The target is photoactive yellow protein from Corallococcus.

Target sequence: MESLDALIQRVDGMSELELDHLPLGMIQLDGQGRILKFNRTEASLARIQAREQIGKNFFYDVAPCTRVRQFFGLFQEGVREKKLYQTFGFVFRFAHGARHVAITLFYSDKTESVWVLVSDKKTPDAR

Starting minibinder sequence: SRRKRRLLRQAERQLRRAYRVARRKGASGRLRRALRLLEREVANPGSSLKRIRRRLNAAADAASDDEVHDEILLVIFILIEANNAQ

Folding the sequences together gives this model.
Amino acid sequence: MESLDALIQRVDGMSELELDHLPLGMIQLDGQGRILKFNRTEASLARIQAREQIGKNFFYDVAPCTRVRQFFGLFQEGVREKKLYQTFGFVFRFAHGARHVAITLFYSDKTESVWVLVSDKKTPDAR
Amino acid sequence: SRRKRRLLRQAERQLRRAYRVARRKGASGRLRRALRLLEREVANPGSSLKRIRRRLNAAADAASDDEVHDEILLVIFILIEANNAQ
Repeated sequence: MESLDALIQRVDGMSELELDHLPLGMIQLDGQGRILKFNRTEASLARIQAREQIGKNFFYDVAPCTRVRQFFGLFQEGVREKKLYQTFGFVFRFAHGARHVAITLFYSDKTESVWVLVSDKKTPDAR
Repeated sequence: SRRKRRLLRQAERQLRRAYRVARRKGASGRLRRALRLLEREVANPGSSLKRIRRRLNAAADAASDDEVHDEILLVIFILIEANNAQ
């Protein structure tokens, strides 16, 4: 897969079919956190239907565990400043388990949206 | 449905845990009303989940303690699942 820097330069031009073939989760949010795009890679890993997520609020309706300063706070600041490109480790906590991931938040000025890139990097073997 | 009722009971147990954590930290006032509403919903299911979620969202937004905050968010997640169950 191409570098993260190369990927973020072209995500806004990618079709839903192209996004679905990426090996990482791709979610596009508007300035209020409303889901604009949600690729099949992330839908499969999260065990949900991608189409059913469009229009929902990511932070309030889909992944409430992300409502913390180091995720939601960065999102809000990035939208306000129109500037965000940060990668950090995170743990998605659900009633039935946890996913250890690397998150990249990227604000696209052209689409006035935030891309959430999700990579499951913290496997037992990857220690 | 049976799945929905199971999830509601799970949410109640989690909210009782959240309430105990919040009480130890002197921050339980916002959770008391939500717990009473959820207890009623478990006993006699109706259409109060949106009201309960609204109160829990407000409590999470107001929580200054990270542990209390995280416990409330888990309750919200379980209630989202319960609302989606048939």

All structures and binding effects described here are computed, not measured.

The first variant carries R53P, in the binder's third helix, and its predicted binding is weaker than that of the starting design, which serves as the reference. R53 forms a salt bridge with target D61, whereas the variant cannot be placed reliably on the target. Proline removes the charge and lacks the backbone NH needed for helical hydrogen bonding, so either loss could be responsible.

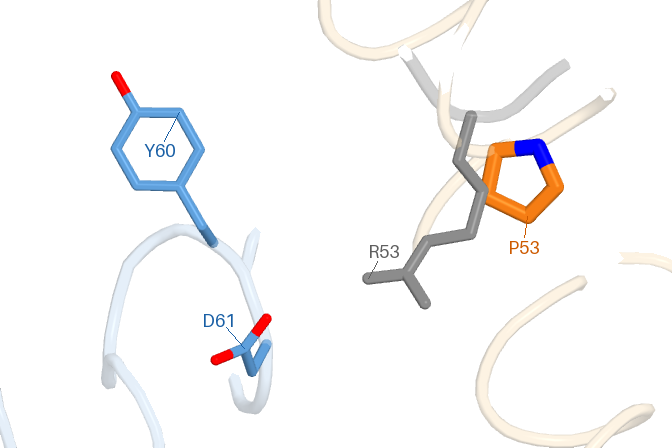
R53P is shown near target Y60 and D61, with the old side chain in gray, the new one in orange and target residues in blue. Here and below, any dashes link polar atoms that lie close in one sampled model; the discussion ignores those that don't recur across predictions.

R53I, at the same position, is also computed to be unfavorable. Isoleucine fits a helix far more readily than proline, yet the binding mode is again uncertain. Both substitutions remove the salt bridge to target D61, which suggests that the starting design relies on it.

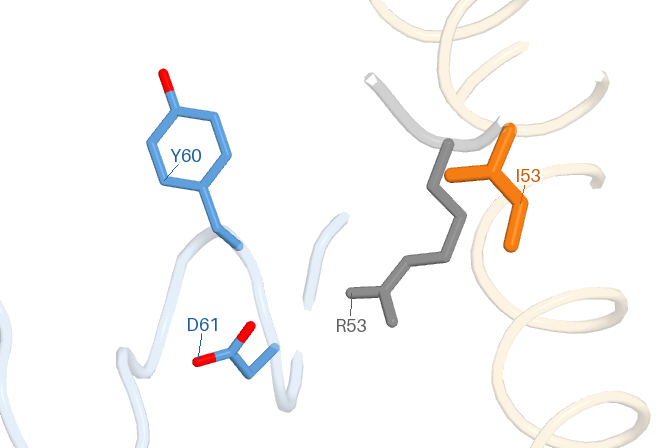
R53I is shown with target Y60 and D61.

Combining L73M and F77L in the fourth helix gives weaker predicted binding. In the reference, binder L73 rests against target P64 and R67, while F77 reaches P64, F94, A95 and H96. The variant has no well-defined placement. A more flexible chain at 73 or a smaller one at 77 could loosen this largely nonpolar contact, but the two effects cannot be separated.

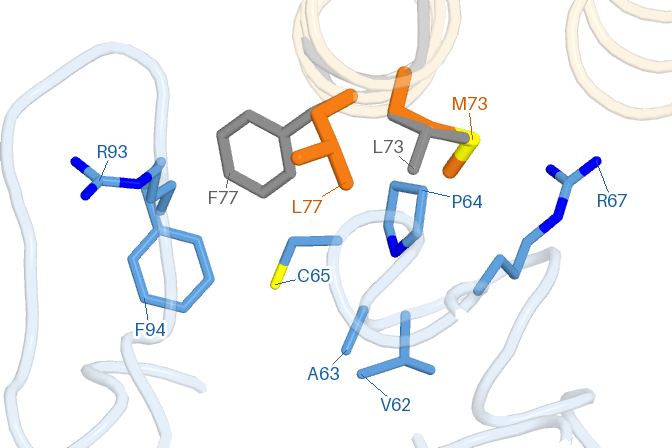
L73M and F77L are overlaid on the reference pose, near target P64, R67 and F94.

Pairing R53I with H69L is computed to be strongly favorable, and this variant becomes the reference. I53 makes no persistent contact in place of the salt bridge. In the fourth helix, binder H69 lay against target R67 and hydrogen-bonded to its backbone; L69 instead meets the nonpolar side chain of target V68. Binder L74 gains contact with target R93, while binder N57 and I80 lose their packing against target Y60 and P64, respectively.

Because R53I alone was unfavorable, the comparison points to H69L as the helpful mutation, at least alongside I53. Leucine may suit this loop of the target better than histidine and let the helix settle differently.

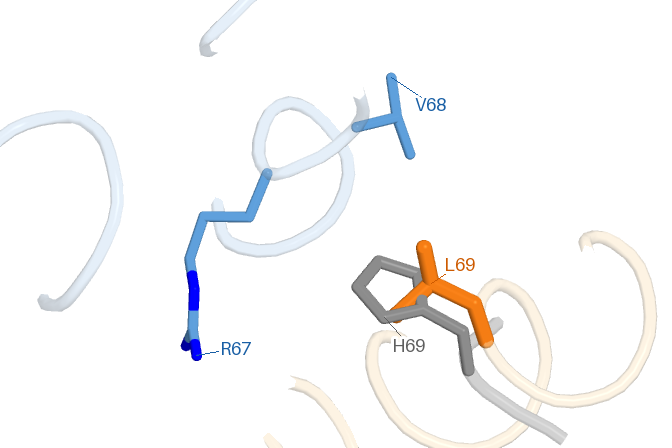
H69L is shown beside target R67 and V68.

With L74F and F77L added, predicted binding is stronger again, and both mutations pass into the new reference. F74 keeps the leucine's contacts with the target strand residues R93 and F94, offering them a broad aromatic face. L77 retains P64 and F94 and adds R93. Farther along the helix, binder I80 regains target P64, and binder E81 now lies against target A95 and hydrogen-bonds to its backbone. Moving the ring from 77 to 74 plausibly improves the fit, although neither mutation can take the credit alone.

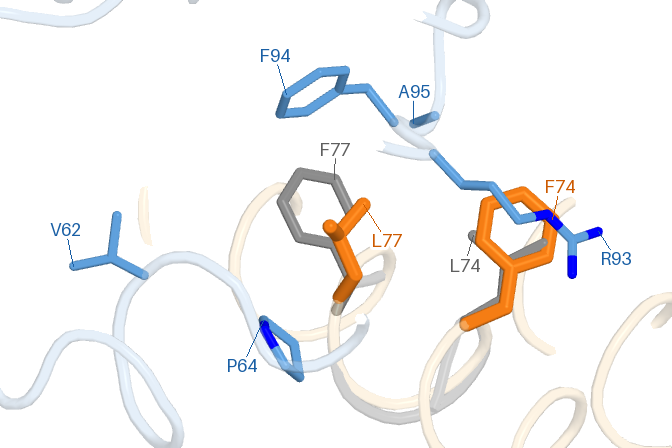
L74F and F77L are shown with target P64, R93, F94 and A95.

The combination of D61T and F74L is computed to be strongly unfavorable. Binder D61, in the third helix, forms a salt bridge with target R67, which the neutral threonine only grazes. Leucine at 74 keeps target R93 but loses F94. Binder L77 also loses R93, and E81 loses its hold on target A95. A charge pair and nonpolar packing disappear together, and either may contribute.

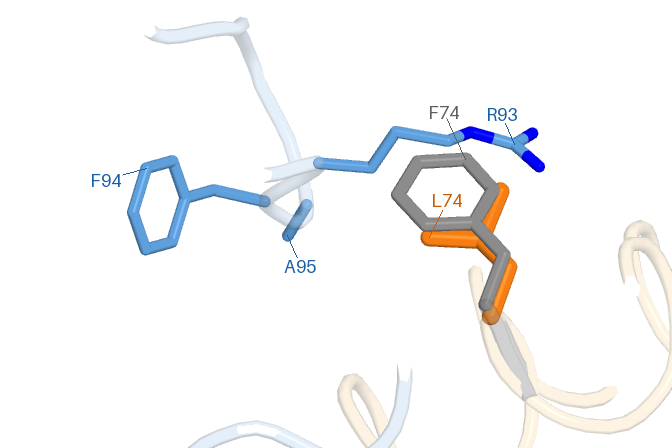
F74L is shown with target R93, F94 and A95.

L77W makes predicted binding much weaker. The tryptophan still touches target P64 and F94, but exchanges R93 for A95, and binder E81 loses both its packing and its hydrogen bond at A95. A likely reading is that the large indole ring intrudes on the neighboring contacts.

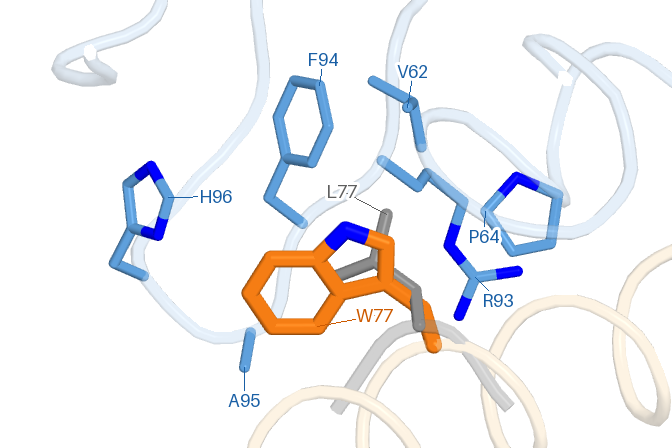
L77W is shown among target P64, R93, F94 and A95.

For L73W, the computed effect is likewise strongly unfavorable. Binder L73 nestles against target P64, C65 and R67, where a helix runs into a loop. With tryptophan, no dependable arrangement of the complex emerges. Since this is a single mutation, the penalty belongs to position 73, and it suggests too little room for so bulky a ring.

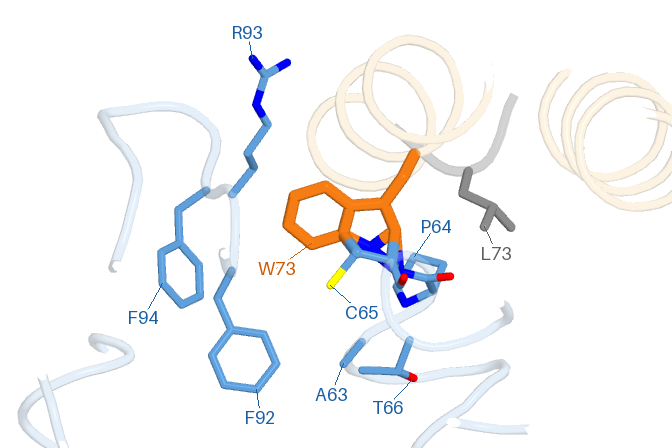
L73W is shown near target P64, C65 and F94.

A variant with N57F and L73E has much weaker predicted binding, and its position on the target is uncertain. Phenylalanine cannot reproduce the hydrogen bond from binder N57 to target R67. Glutamate at 73 brings a charge to the spot where leucine covered target P64 and C65, and shedding its water there could be costly even with R67 nearby.

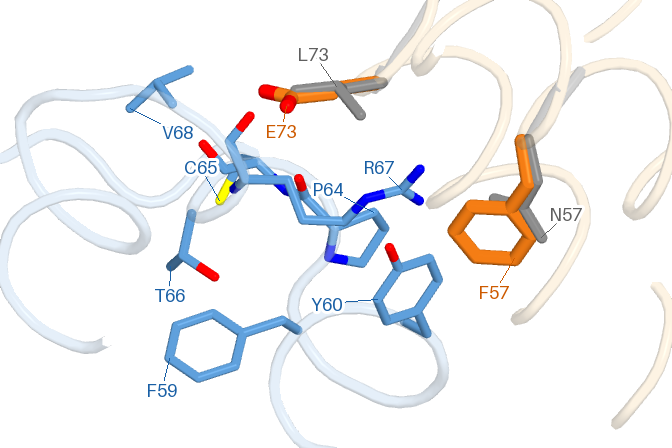
N57F and L73E are overlaid on the reference pose, near target Y60, P64, C65 and R67.

Q10V together with D66Y is computed to be highly unfavorable. Binder Q10, in the first helix, touches target A95 and hydrogen-bonds to its backbone; the short, nonpolar valine does neither consistently. Binder D66, in the fourth helix, forms a salt bridge with target R69, which tyrosine trades for contact with V68. Binder L77 also loses target R93, I78 loses A95, and E81 loses its hydrogen bond. The added nonpolar contact appears to be poor compensation for these losses.

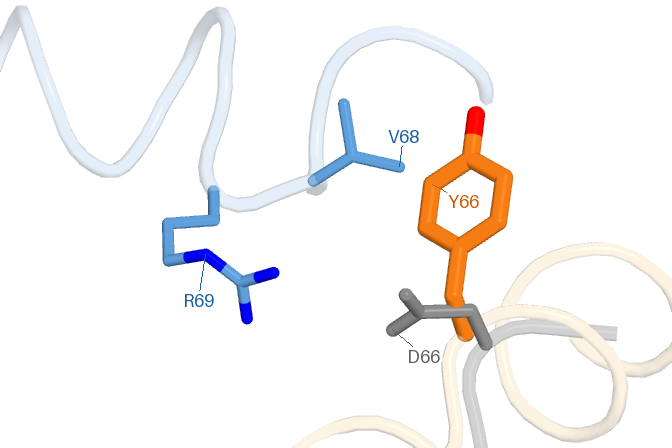
D66Y is shown beside target V68 and R69.

Predicted binding is also much weaker with L7Y and D61Y. In the first helix, Y7 makes fuller contact with target A95 than leucine did, and binder L77 reaches A95 too. However, Y61 has no lasting contact to replace the salt bridge with target R67, and binder E81 loses its hydrogen bond. Both variants that remove binder D61 fare badly, consistent with a role for its charge, though each carries a second mutation.

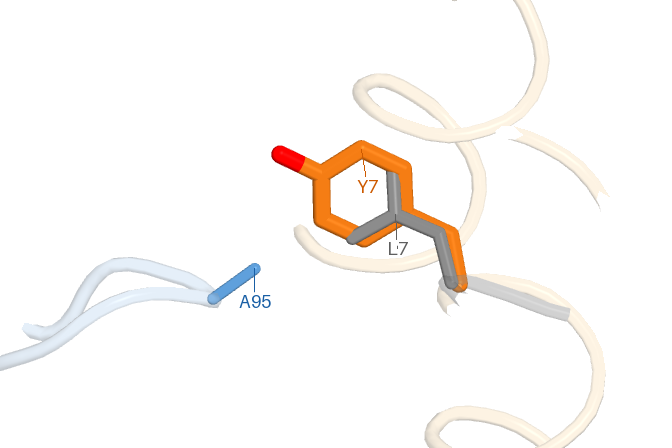
L7Y is shown next to target A95.

Introducing D66F and F74E is computed to be very unfavorable, leaving the binding mode unresolved. Phenylalanine at 66 cannot form the salt bridge with target R69. Glutamate at 74 might seem a natural partner for target R93, but it gives up the ring that lay against both R93 and F94. Either change could account for the result.

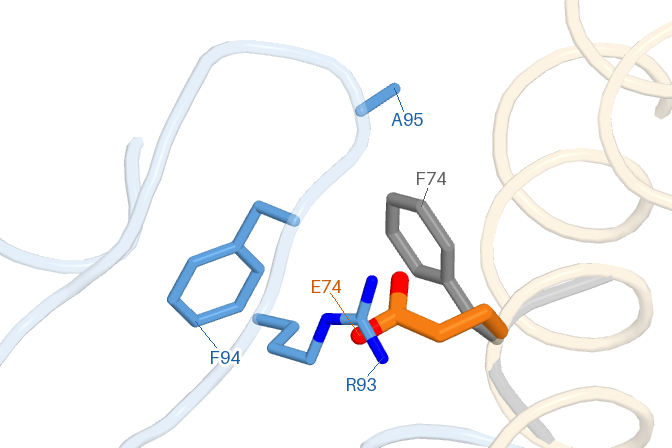
F74E is overlaid on the reference pose, beside target R93, F94 and A95.

L73Y with F74P gives far weaker predicted binding and no trustworthy placement. Tyrosine may crowd target P64, C65 and R67, as inferred for tryptophan. Proline removes the aromatic contact with target R93 and F94 and may also distort the helix that presents most of the binding surface.

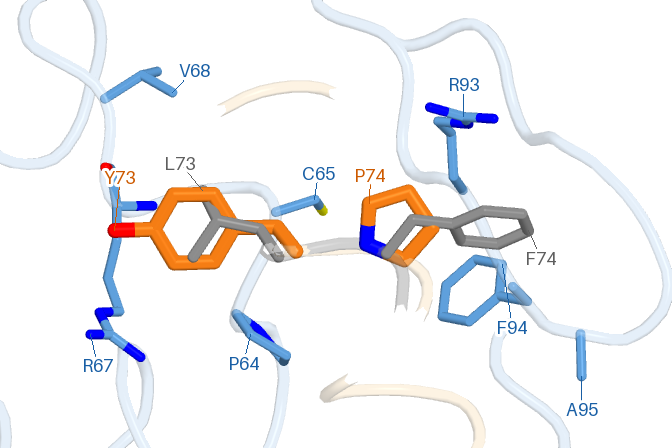
L73Y and F74P are overlaid on the reference pose, near target P64, C65, R67, R93 and F94.

The single mutation L77Q is computed to be strongly favorable and is carried into the new reference. Glutamine keeps the contacts with target P64 and F94, loses the one with R93, and shows no new hydrogen bond, so the contacts do not explain the gain. One possibility is that its unbranched chain fits more easily than leucine or tryptophan while its neutral amide remains exposed to water.

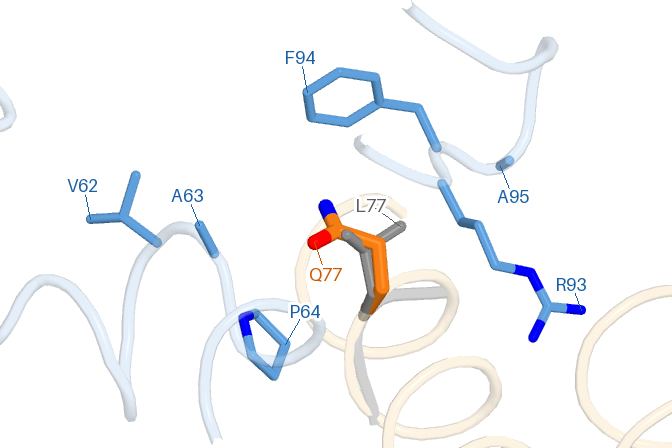
L77Q is shown with target P64, R93 and F94.

When L69K and Q77E are made together, predicted binding is much weaker. The contacts change little. Binder K69 only brushes target R67 and V68, as L69 does in this reference, and E77 still meets target P64 and F94. Binder D61 even gains a hydrogen bond to target Y60. Charge offers a possible explanation: lysine approaches the positive R67, while glutamate places a carboxylate beside nonpolar side chains.

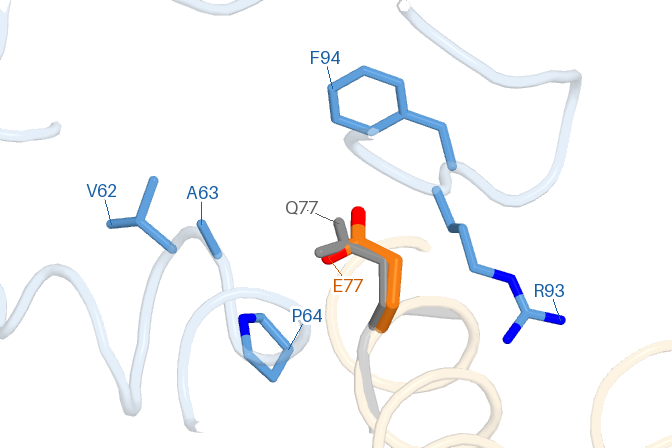
Q77E is shown with target P64, R93 and F94.

E12R with N57H leaves predicted binding essentially unchanged, so the reference stays as it is. Binder position 12, in the first helix, has no sustained target contact with either side chain. H57 preserves the asparagine's hydrogen bond to target R67, and it also rests against target Y60 and hydrogen-bonds to its backbone. Additional contacts thus need not improve a design.

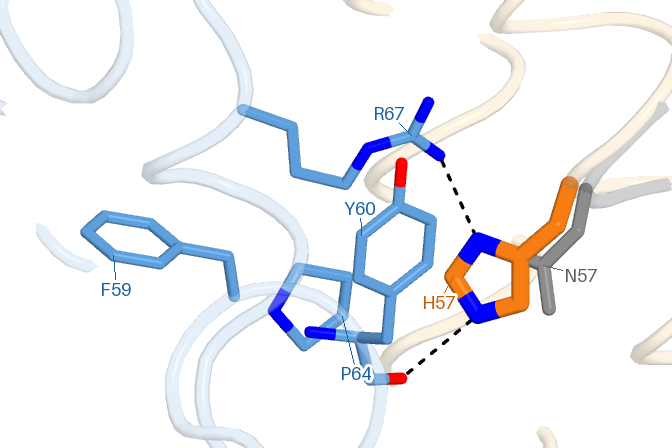
N57H is shown with target Y60 and R67.

Shrinking two neighboring side chains with L73A and F74L is computed to be strongly unfavorable. A73 still touches target P64 and C65 but no longer reaches R67, and L74 keeps target R93 while losing F94. The helix probably fills the target's surface less completely, although the share of each mutation is unknown.

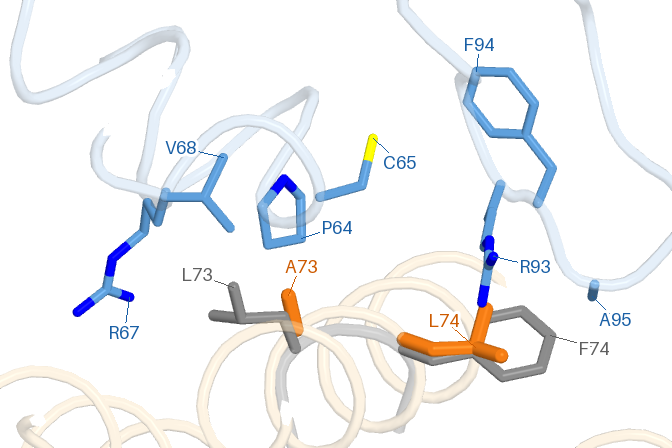
L73A and F74L are shown with target P64, C65, R67, R93 and F94.

The best design overall is the reference established by L77Q. It differs from the start by R53I, H69L, L74F and F77Q, its predicted binding is much stronger, and its interface is modelled with confidence.

Final sequence: SRRKRRLLRQAERQLRRAYRVARRKGASGRLRRALRLLEREVANPGSSLKRIIRRLNAAADAASDDEVLDEILFVIQILIEANNAQ

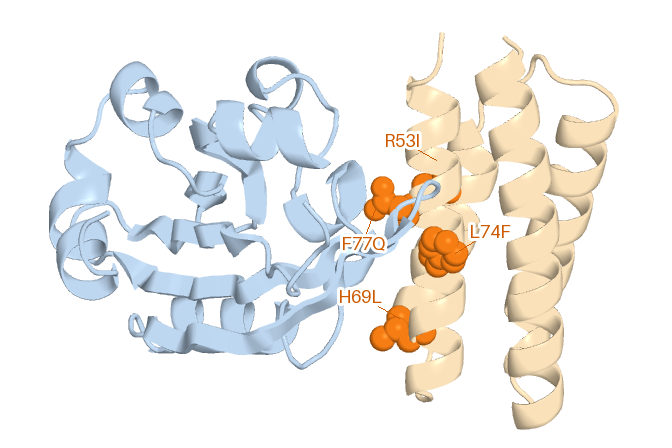
The final complex is shown with the target in pale blue, the binder in pale orange and the side chains that differ from the start as orange spheres.

For this target, the predictions favor a binder helix laid across target P64, C65, R93, F94 and A95. At its center they favor leucine at binder position 73, phenylalanine at 74 and neutral glutamine at 77, with isoleucines at 76, 78 and 80 supplying further nonpolar contact. Leucine is preferred to histidine at 69, and with it the design does well without the salt bridge from position 53.

Around this core, the favored designs keep binder D61 and D66 paired with target R67 and R69, respectively, a hydrogen-bonding asparagine or histidine at 57, and Q10 and E81 against the backbone of target A95. The clearest things to avoid are tryptophans at 73 and 77. Mostly on the evidence of paired mutations, the predictions also disfavor shrinking 73 or 74, placing charges at 69, 73, 74 or 77, putting proline in the contacting helices, and giving up the aspartates that face the target's arginines.